Mutating a nanobody against a rubrerythrin domain

The target was a rubrerythrin diiron-binding domain-containing protein from Bacillota.

Target sequence: MRRLTQKDLMNNAFKLAVEREERYTSKYFYWSKRVRDKDLTALFGDFAVASRSRVAKIKQEMNKFNIK

Starting nanobody, numbered sequentially along the chain: QVQLVESGGGLVQAGGSLRLSCAASGFTYDFRIMAWYRQAPGKEREWVAAISVAVGSTRYADSVKGRFTISRDNAKNTVYLQMNSLKPEDTAVYYCNVLELDPGDDLENYWGQGTQVTVSA

Modelled complex:
Amino acid sequence: MRRLTQKDLMNNAFKLAVEREERYTSKYFYWSKRVRDKDLTALFGDFAVASRSRVAKIKQEMNKFNIK
Amino acid sequence: QVQLVESGGGLVQAGGSLRLSCAASGFTYDFRIMAWYRQAPGKEREWVAAISVAVGSTRYADSVKGRFTISRDNAKNTVYLQMNSLKPEDTAVYYCNVLELDPGDDLENYWGQGTQVTVSA
Repeated sequence: MRRLTQKDLMNNAFKLAVEREERYTSKYFYWSKRVRDKDLTALFGDFAVASRSRVAKIKQEMNKFNIK
Repeated sequence: QVQLVESGGGLVQAGGSLRLSCAASGFTYDFRIMAWYRQAPGKEREWVAAISVAVGSTRYADSVKGRFTISRDNAKNTVYLQMNSLKPEDTAVYYCNVLELDPGDDLENYWGQGTQVTVSA
């Protein structure tokens, strides 16, 4: 069995971070369409957009380290 | 069991400051939004500020922007509301609120008992 390198560990951490943040994005958008309260709609919408931006930033960092 | 305990309310003169705390416990999931609401006598409860516990994203009602700051200490499972430049119109009972977004399509909603803030002219 091949030993995990530092690059392997870093790849796994980035992938888990992307998966987690993508899940947050989906949940925020889902609830932004379900709640009837105007303030909660705006809240979930704003958090969804912010979360999506973080996904893009994480993926940019992955690309810098040649992580797929 | 979920418990929310607010503290830090009191009487303060206009222009003063207070810091509210909400200690939270008993939650199963880490995906939570914590918020402050307030209710003045004879008025509807209104949203004040919110923070995503996991990431720290914040949002404020227009009436408090620039004066109030919501923050978190995840090690203590506690959220704070720093209230500066207080006005008599900020007088209300302030409630801690937690929205827990479980892995399914459920949204769990929890409320504290409230803490009184009174701002004198």

Every structure and outcome here was computed, and none was measured in an experiment.

The first mutant was p.Asp106Ser, in the nanobody's CDR3. The starting design could not be docked with confidence, so Asp106 had no known partner. The modelled interface improved, and this mutant became the incumbent, the best design so far and the parent of the next mutant. Ser106 only grazed the target's Trp31, which hardly explains the gain. Removing a negative charge from an acidic loop may have helped it settle.

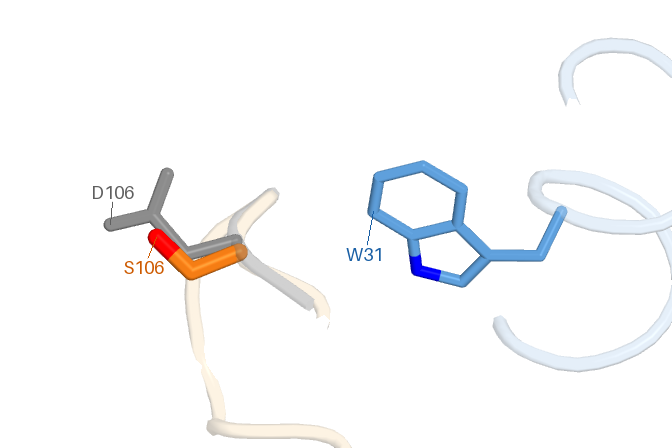
The p.Asp106Ser site beside the target's Trp31, with the old side chain in gray, the new one in orange and target residues in blue. Here and below, any dashes link polar atoms that lie close in one sampled model; some don't hold up in repeat predictions, and the text doesn't count them.

Two positions back in CDR3, p.Gly104Tyr replaced a glycine whose backbone hydrogen-bonded to the target's Lys27. The mutation was predicted to be deleterious and was dropped. The model no longer placed the nanobody reliably. Glycine can adopt backbone angles that other residues find costly, so tyrosine may have distorted the turn that presented this bond.

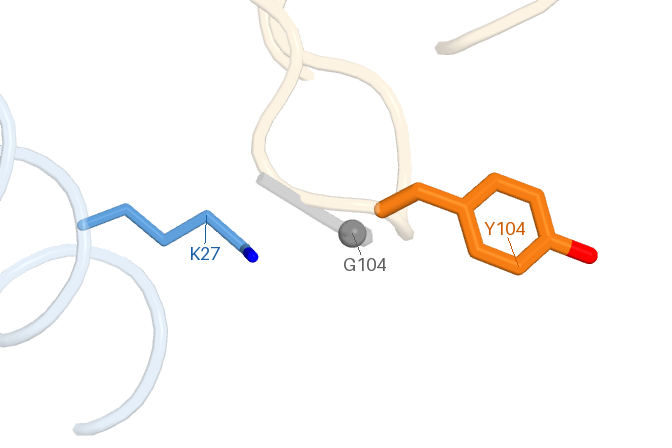
The p.Gly104Tyr site with the target's Lys27.

Its neighbor was changed by p.Asp105Val. Asp105 formed a salt bridge with the target's Lys27 and rested against Tyr30. The modelled interface deteriorated, and aspartate stayed. No dependable binding geometry emerged with valine, which offers no polar group to a lysine and, being branched close to the backbone, may also have suited the loop poorly.

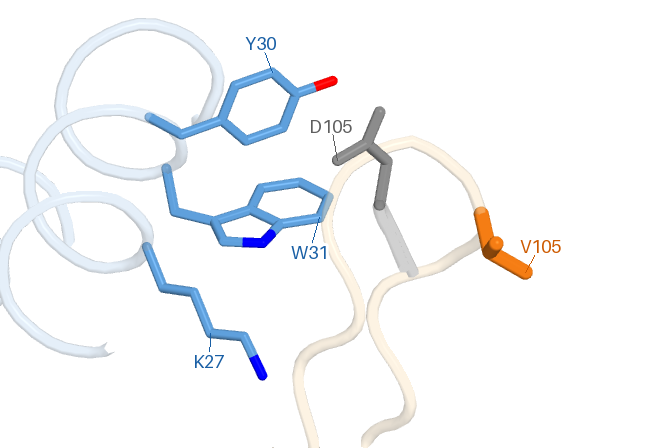
The p.Asp105Val site with the target's Lys27, Tyr30 and Trp31.

Still in CDR3, p.Asp102Thr altered a residue that just brushed the target's Lys27. It was predicted to be neutral, and the incumbent stood. Thr102 made a backbone hydrogen bond to Lys27, but that brought no net gain. The aspartate's charge was apparently dispensable here.

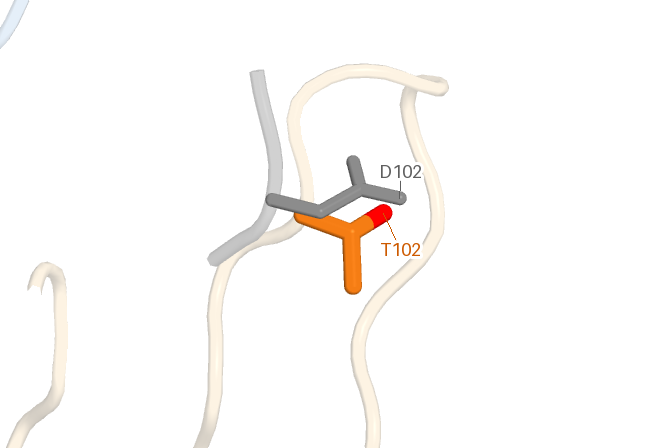
The p.Asp102Thr site, with no target residue near enough to be drawn.

Near the base of CDR3, Leu99 lay against the target's Phe44, and p.Leu99Phe put an aromatic ring in its place. This was expected to hurt, so it was not kept. The mutant had no trustworthy docked structure. Two phenylalanines can pack well together, but the larger, stiffer side chain perhaps did not fit the space that leucine occupied.

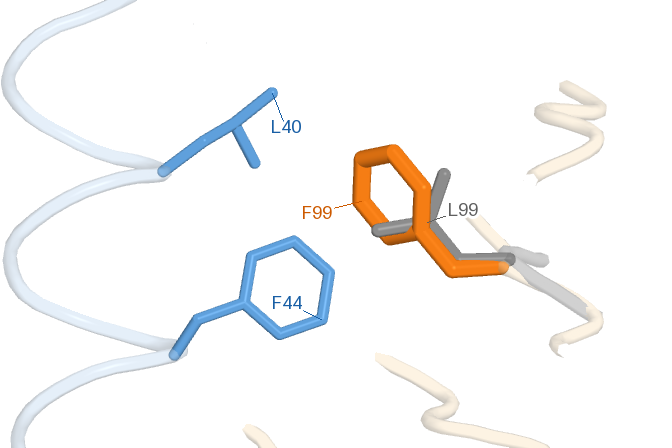
The p.Leu99Phe site with the target's Leu40 and Phe44.

The double mutant p.Ile33Gln/p.Thr58Leu changed CDR1 and CDR2 together. Ile33 nestled among the target's Tyr28, Leu43, Phe44 and Phe47, while Thr58 made only glancing contact with Phe47. The pair was predicted to destabilize the complex severely, and both were discarded. The model could not settle on a placement. A polar amide in such a hydrophobic patch is a plausible liability, though the effects of the two mutations could not be separated.

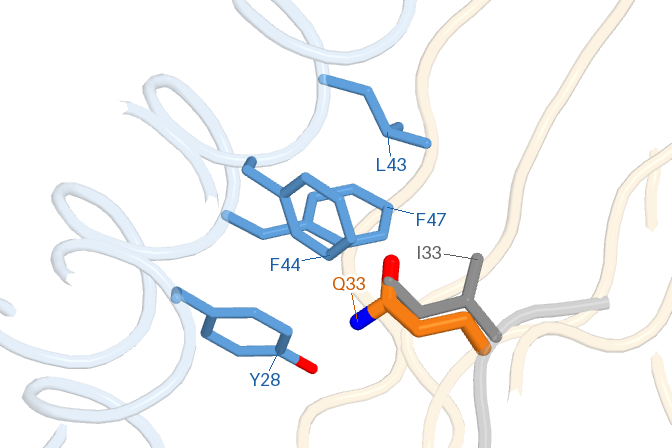
The p.Ile33Gln mutation laid onto the earlier design's pose, among the target's Tyr28, Leu43, Phe44 and Phe47.

In p.Phe31Tyr/p.Ile33Val, both mutations fell in CDR1. Phe31 packed against the target's Tyr24, Lys27 and Tyr28, and Ile33 sat in the hydrophobic patch just described. The modelled interface deteriorated, leaving the incumbent in place. Again the docking was uncertain. Tyrosine adds a hydroxyl that needs room and a partner, and valine is one carbon short of isoleucine, so either could have spoiled a close fit.

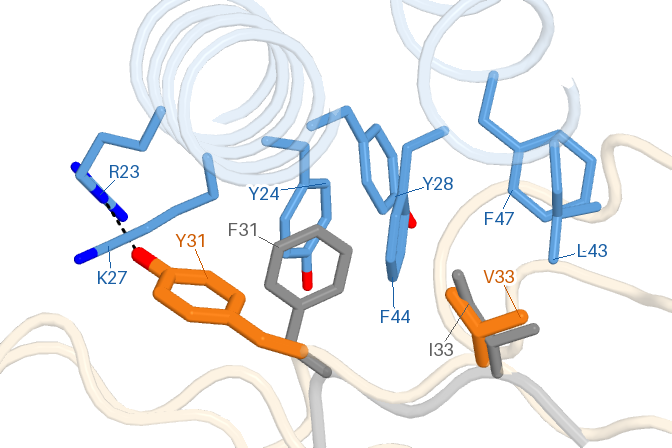
The p.Phe31Tyr/p.Ile33Val sites with target residues including Tyr24, Lys27, Tyr28, Leu43, Phe44 and Phe47.

In CDR2, p.Ser52Asn replaced a serine that hydrogen-bonded to the target's Tyr28 and lay against Phe47. The prediction was that it would destabilize the complex, and serine was retained. No convincing arrangement was found for the mutant. Asparagine can form hydrogen bonds too, but it may have been too large for a spot so close to two aromatic rings.

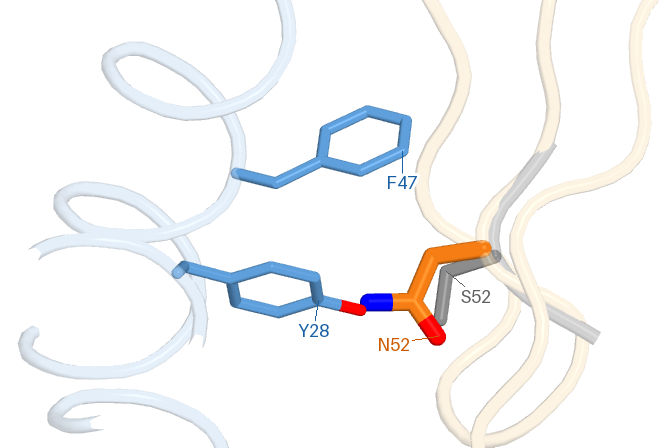
The p.Ser52Asn mutation laid onto the earlier design's pose, beside the target's Tyr28 and Phe47.

Further along CDR2, Val55 packed against the target's Tyr24 and Arg54, and p.Val55Gly removed its side chain. This was predicted to be beneficial, and the mutant took over as the incumbent. Gly55 kept only a faint contact with the target's Arg54, so the contacts do not account for the result. Glycine may have relieved strain in the CDR2 turn, which could be worth more than the packing it gave up.

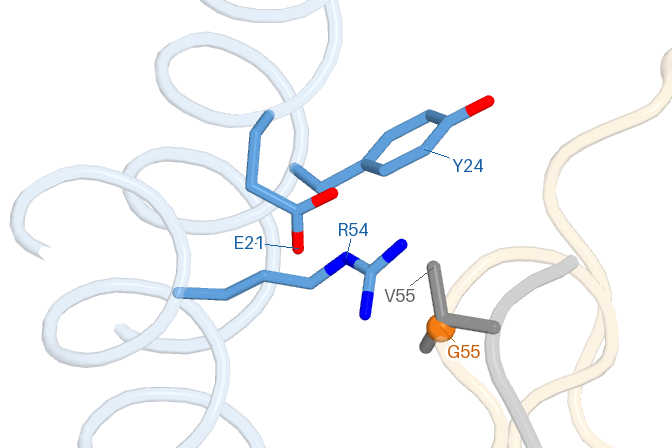
The p.Val55Gly site with the target's Glu21, Tyr24 and Arg54.

The mutant p.Ser52Leu/p.Leu99Asp paired a CDR2 mutation with one in CDR3. In the incumbent, Ser52 leaned on the target's Phe47 and Leu99 on its Phe44. Together the mutations were expected to hurt, and neither went forward. The nanobody docked differently, with its Leu52 against the target's Phe29, Gly45 and Val49, and its Asp99 in a salt bridge with the target's Arg52. Extra bulk at one position, a charge at the other, or both may have made the original site unfavorable. The new contacts looked chemically sensible, but they belonged to a poorer modelled complex.

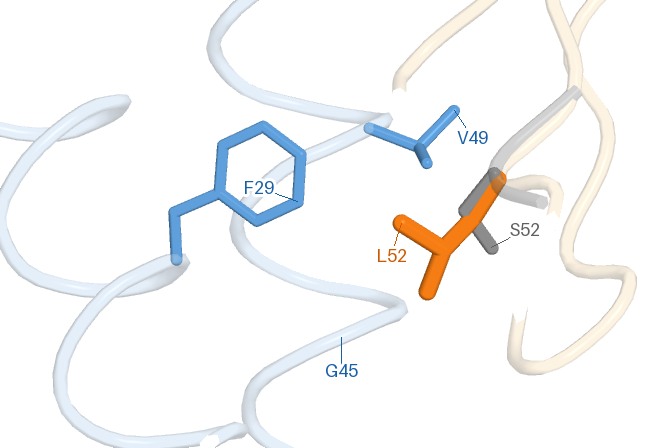
The p.Ser52Leu site, with the old binder laid onto the new pose, near the target's Phe29, Gly45 and Val49.

Next came p.Ala54Pro, at a CDR2 residue that packed against the target's Tyr24. The modelled interface improved, and the mutation joined Ser106 and Gly55 in the incumbent. Pro54 kept the contact with Tyr24, while in CDR3 the nanobody's Leu101 moved from the target's Trp31 to Tyr28. Proline packs well on aromatic rings and restricts the backbone, so it may have held the turn in a useful shape.

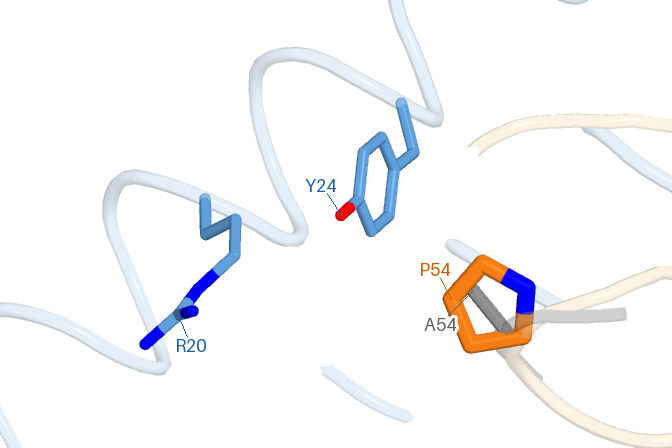
The p.Ala54Pro site with the target's Arg20 and Tyr24.

With p.Leu99Val, attention returned to the base of CDR3, where Leu99 now only skimmed the target's Leu40 and Phe44. The mutation was predicted to be strongly deleterious and was set aside. Val99 had no consistent contact with the target. The nanobody's Leu101 picked up Phe44, and its Ile33 lost Leu43. Leucine's light contacts alone would not explain so large an effect, but its length and shape may have supported the surrounding packing. That would also fit the earlier result with phenylalanine.

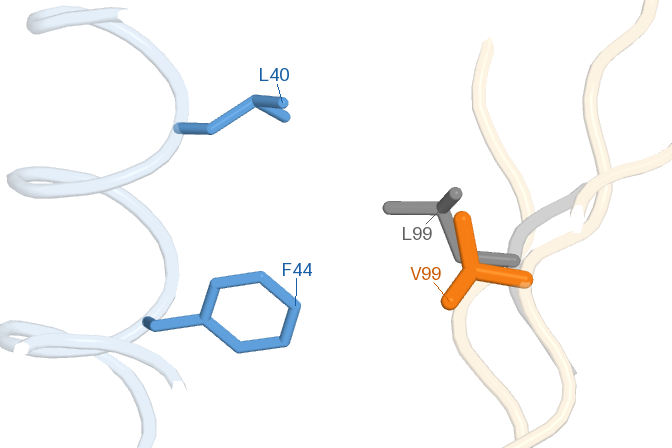
The p.Leu99Val site with the target's Leu40 and Phe44.

The mutation p.Asp105Asn swapped acid for amide at the CDR3 residue that paired with the target's Lys27 and rested on Tyr30. The modelled interface was essentially unchanged, so the incumbent kept its aspartate. Asn105 preserved the Tyr30 contact and replaced the salt bridge with a hydrogen bond to Lys27. A small polar side chain seemed sufficient here, even without the charge.

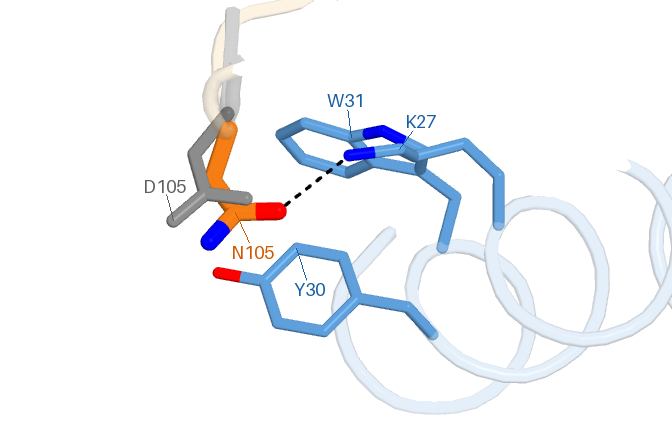
The p.Asp105Asn site with the target's Lys27, Tyr30 and Trp31.

In p.Pro54Leu, the CDR2 proline lying against the target's Tyr24 gave way to a longer side chain. This was expected to hurt badly, and proline stayed. Leu54 reached the target's Arg20 as well as Tyr24, and the neighboring Val53 gained contacts with the target's Tyr24 and Tyr28, including a backbone hydrogen bond to the latter. Elsewhere, however, the nanobody's Ile33 lost Leu43, its Leu101 lost Tyr28, and its Pro103 lost a backbone hydrogen bond to Lys27. The bulkier residue probably shifted the nanobody, gaining contact at CDR2 at the expense of the other two loops.

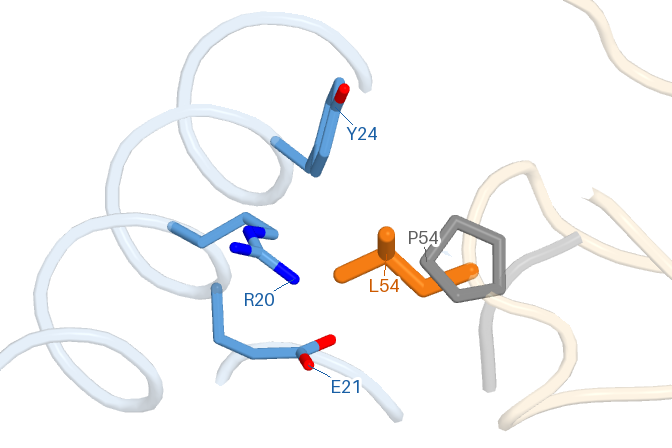
The p.Pro54Leu site with the target's Arg20, Glu21 and Tyr24.

Back in CDR3, p.Asp105Ile replaced the aspartate that bridged to the target's Lys27 and packed on Tyr30. The modelled interface deteriorated sharply, and the mutant was rejected. Its position on the target could not be established. With asparagine tolerated and both valine and isoleucine disfavored, the cause was probably lost polarity, branching next to the backbone, or both, rather than lost charge alone.

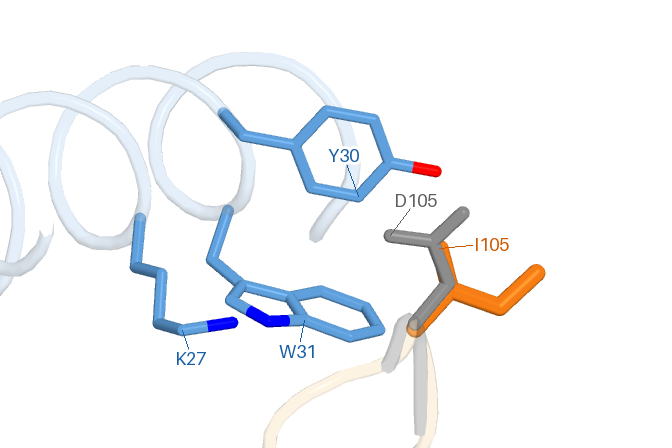
The p.Asp105Ile site with the target's Lys27, Tyr30 and Trp31.

The mutant p.Leu101Pro/p.Asp102Thr changed two adjacent CDR3 residues. Leu101 packed against the target's Tyr28, and Asp102 lightly touched Lys27. The pair was predicted to stabilize the complex, and both entered the incumbent. Pro101 packed against the target's Trp31, and the Thr102 backbone hydrogen-bonded to Lys27. In CDR1, the nanobody's Asp30 gained a salt bridge with the target's Arg23, plus a hydrogen bond and packing with Tyr24. A stiffer CDR3 may have seated the whole nanobody better. Thr102 alone had been neutral in an earlier background, but Pro101 was never tried alone, so the gain belongs to the pair.

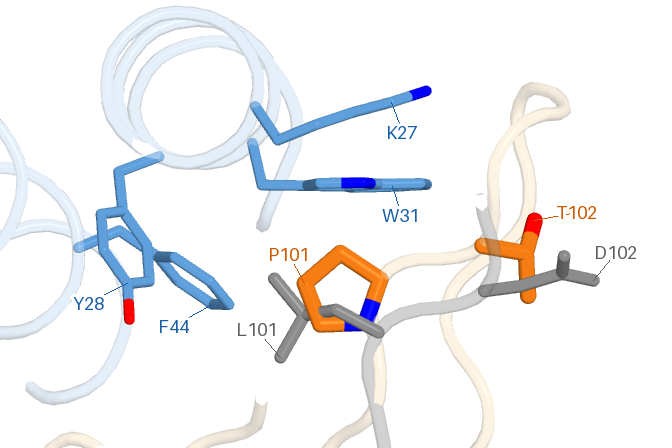
The p.Leu101Pro/p.Asp102Thr sites with the target's Lys27, Tyr28, Trp31 and Phe44.

That mutant was the best design overall, carrying p.Ala54Pro/p.Val55Gly/p.Leu101Pro/p.Asp102Thr/p.Asp106Ser. Its modelled interface was far better than that of the starting design, although confidence in it was only moderate.

Final sequence: QVQLVESGGGLVQAGGSLRLSCAASGFTYDFRIMAWYRQAPGKEREWVAAISVPGGSTRYADSVKGRFTISRDNAKNTVYLQMNSLKPEDTAVYYCNVLEPTPGDSLENYWGQGTQVTVSA

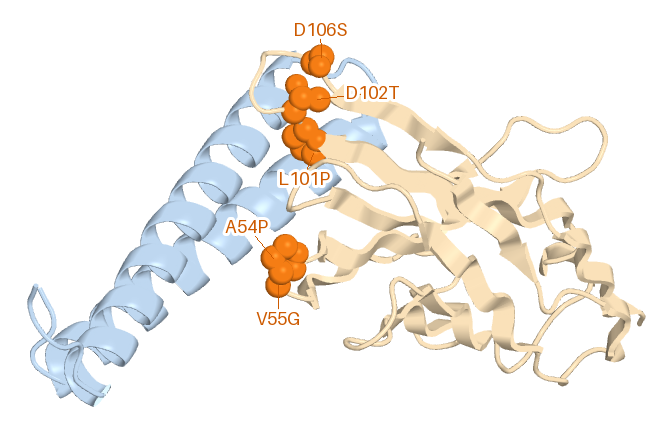
The whole final complex, with the target in pale blue, the nanobody in pale orange and the side chains that differ from the start as orange spheres.

On this target, the predictions favored closely fitted hydrophobic side chains against a helical face rich in aromatic residues. The nanobody's Ile33 covered the target's Tyr28, Leu43, Phe44 and Phe47, and its Phe31 lay against Tyr24, Lys27 and Tyr28. Leu99 and Leu107 met the target's Phe44, and Pro101 and Leu107 its Trp31. In CDR2, compact residues were preferred: serine at 52 against the target's Phe47, proline at 54 against its Tyr24, and glycine at 55.

Polar contacts surrounded this core. The target's Lys27 took backbone hydrogen bonds from Thr102, Pro103 and Gly104. Position 105 favored aspartate or asparagine, and in the final model it packed on the target's Tyr30 without the earlier salt bridge. At 106, serine was preferred to aspartate. The nanobody's Asp30 paired with the target's Arg23, its Arg59 with Asp46, and its Ser57 with Arg54, though those three nanobody positions were never varied.

The predictions argued against more bulk at nanobody positions 52 and 104, leucine at 54, valine or isoleucine at 105, and either a larger or a smaller substitute for Leu99. Phe31 and Ile33 also looked best left alone, although they were changed only in double mutants. Overall, the models favored keeping the hydrophobic core intact and adjusting the loops around it with small or shape-restricting residues.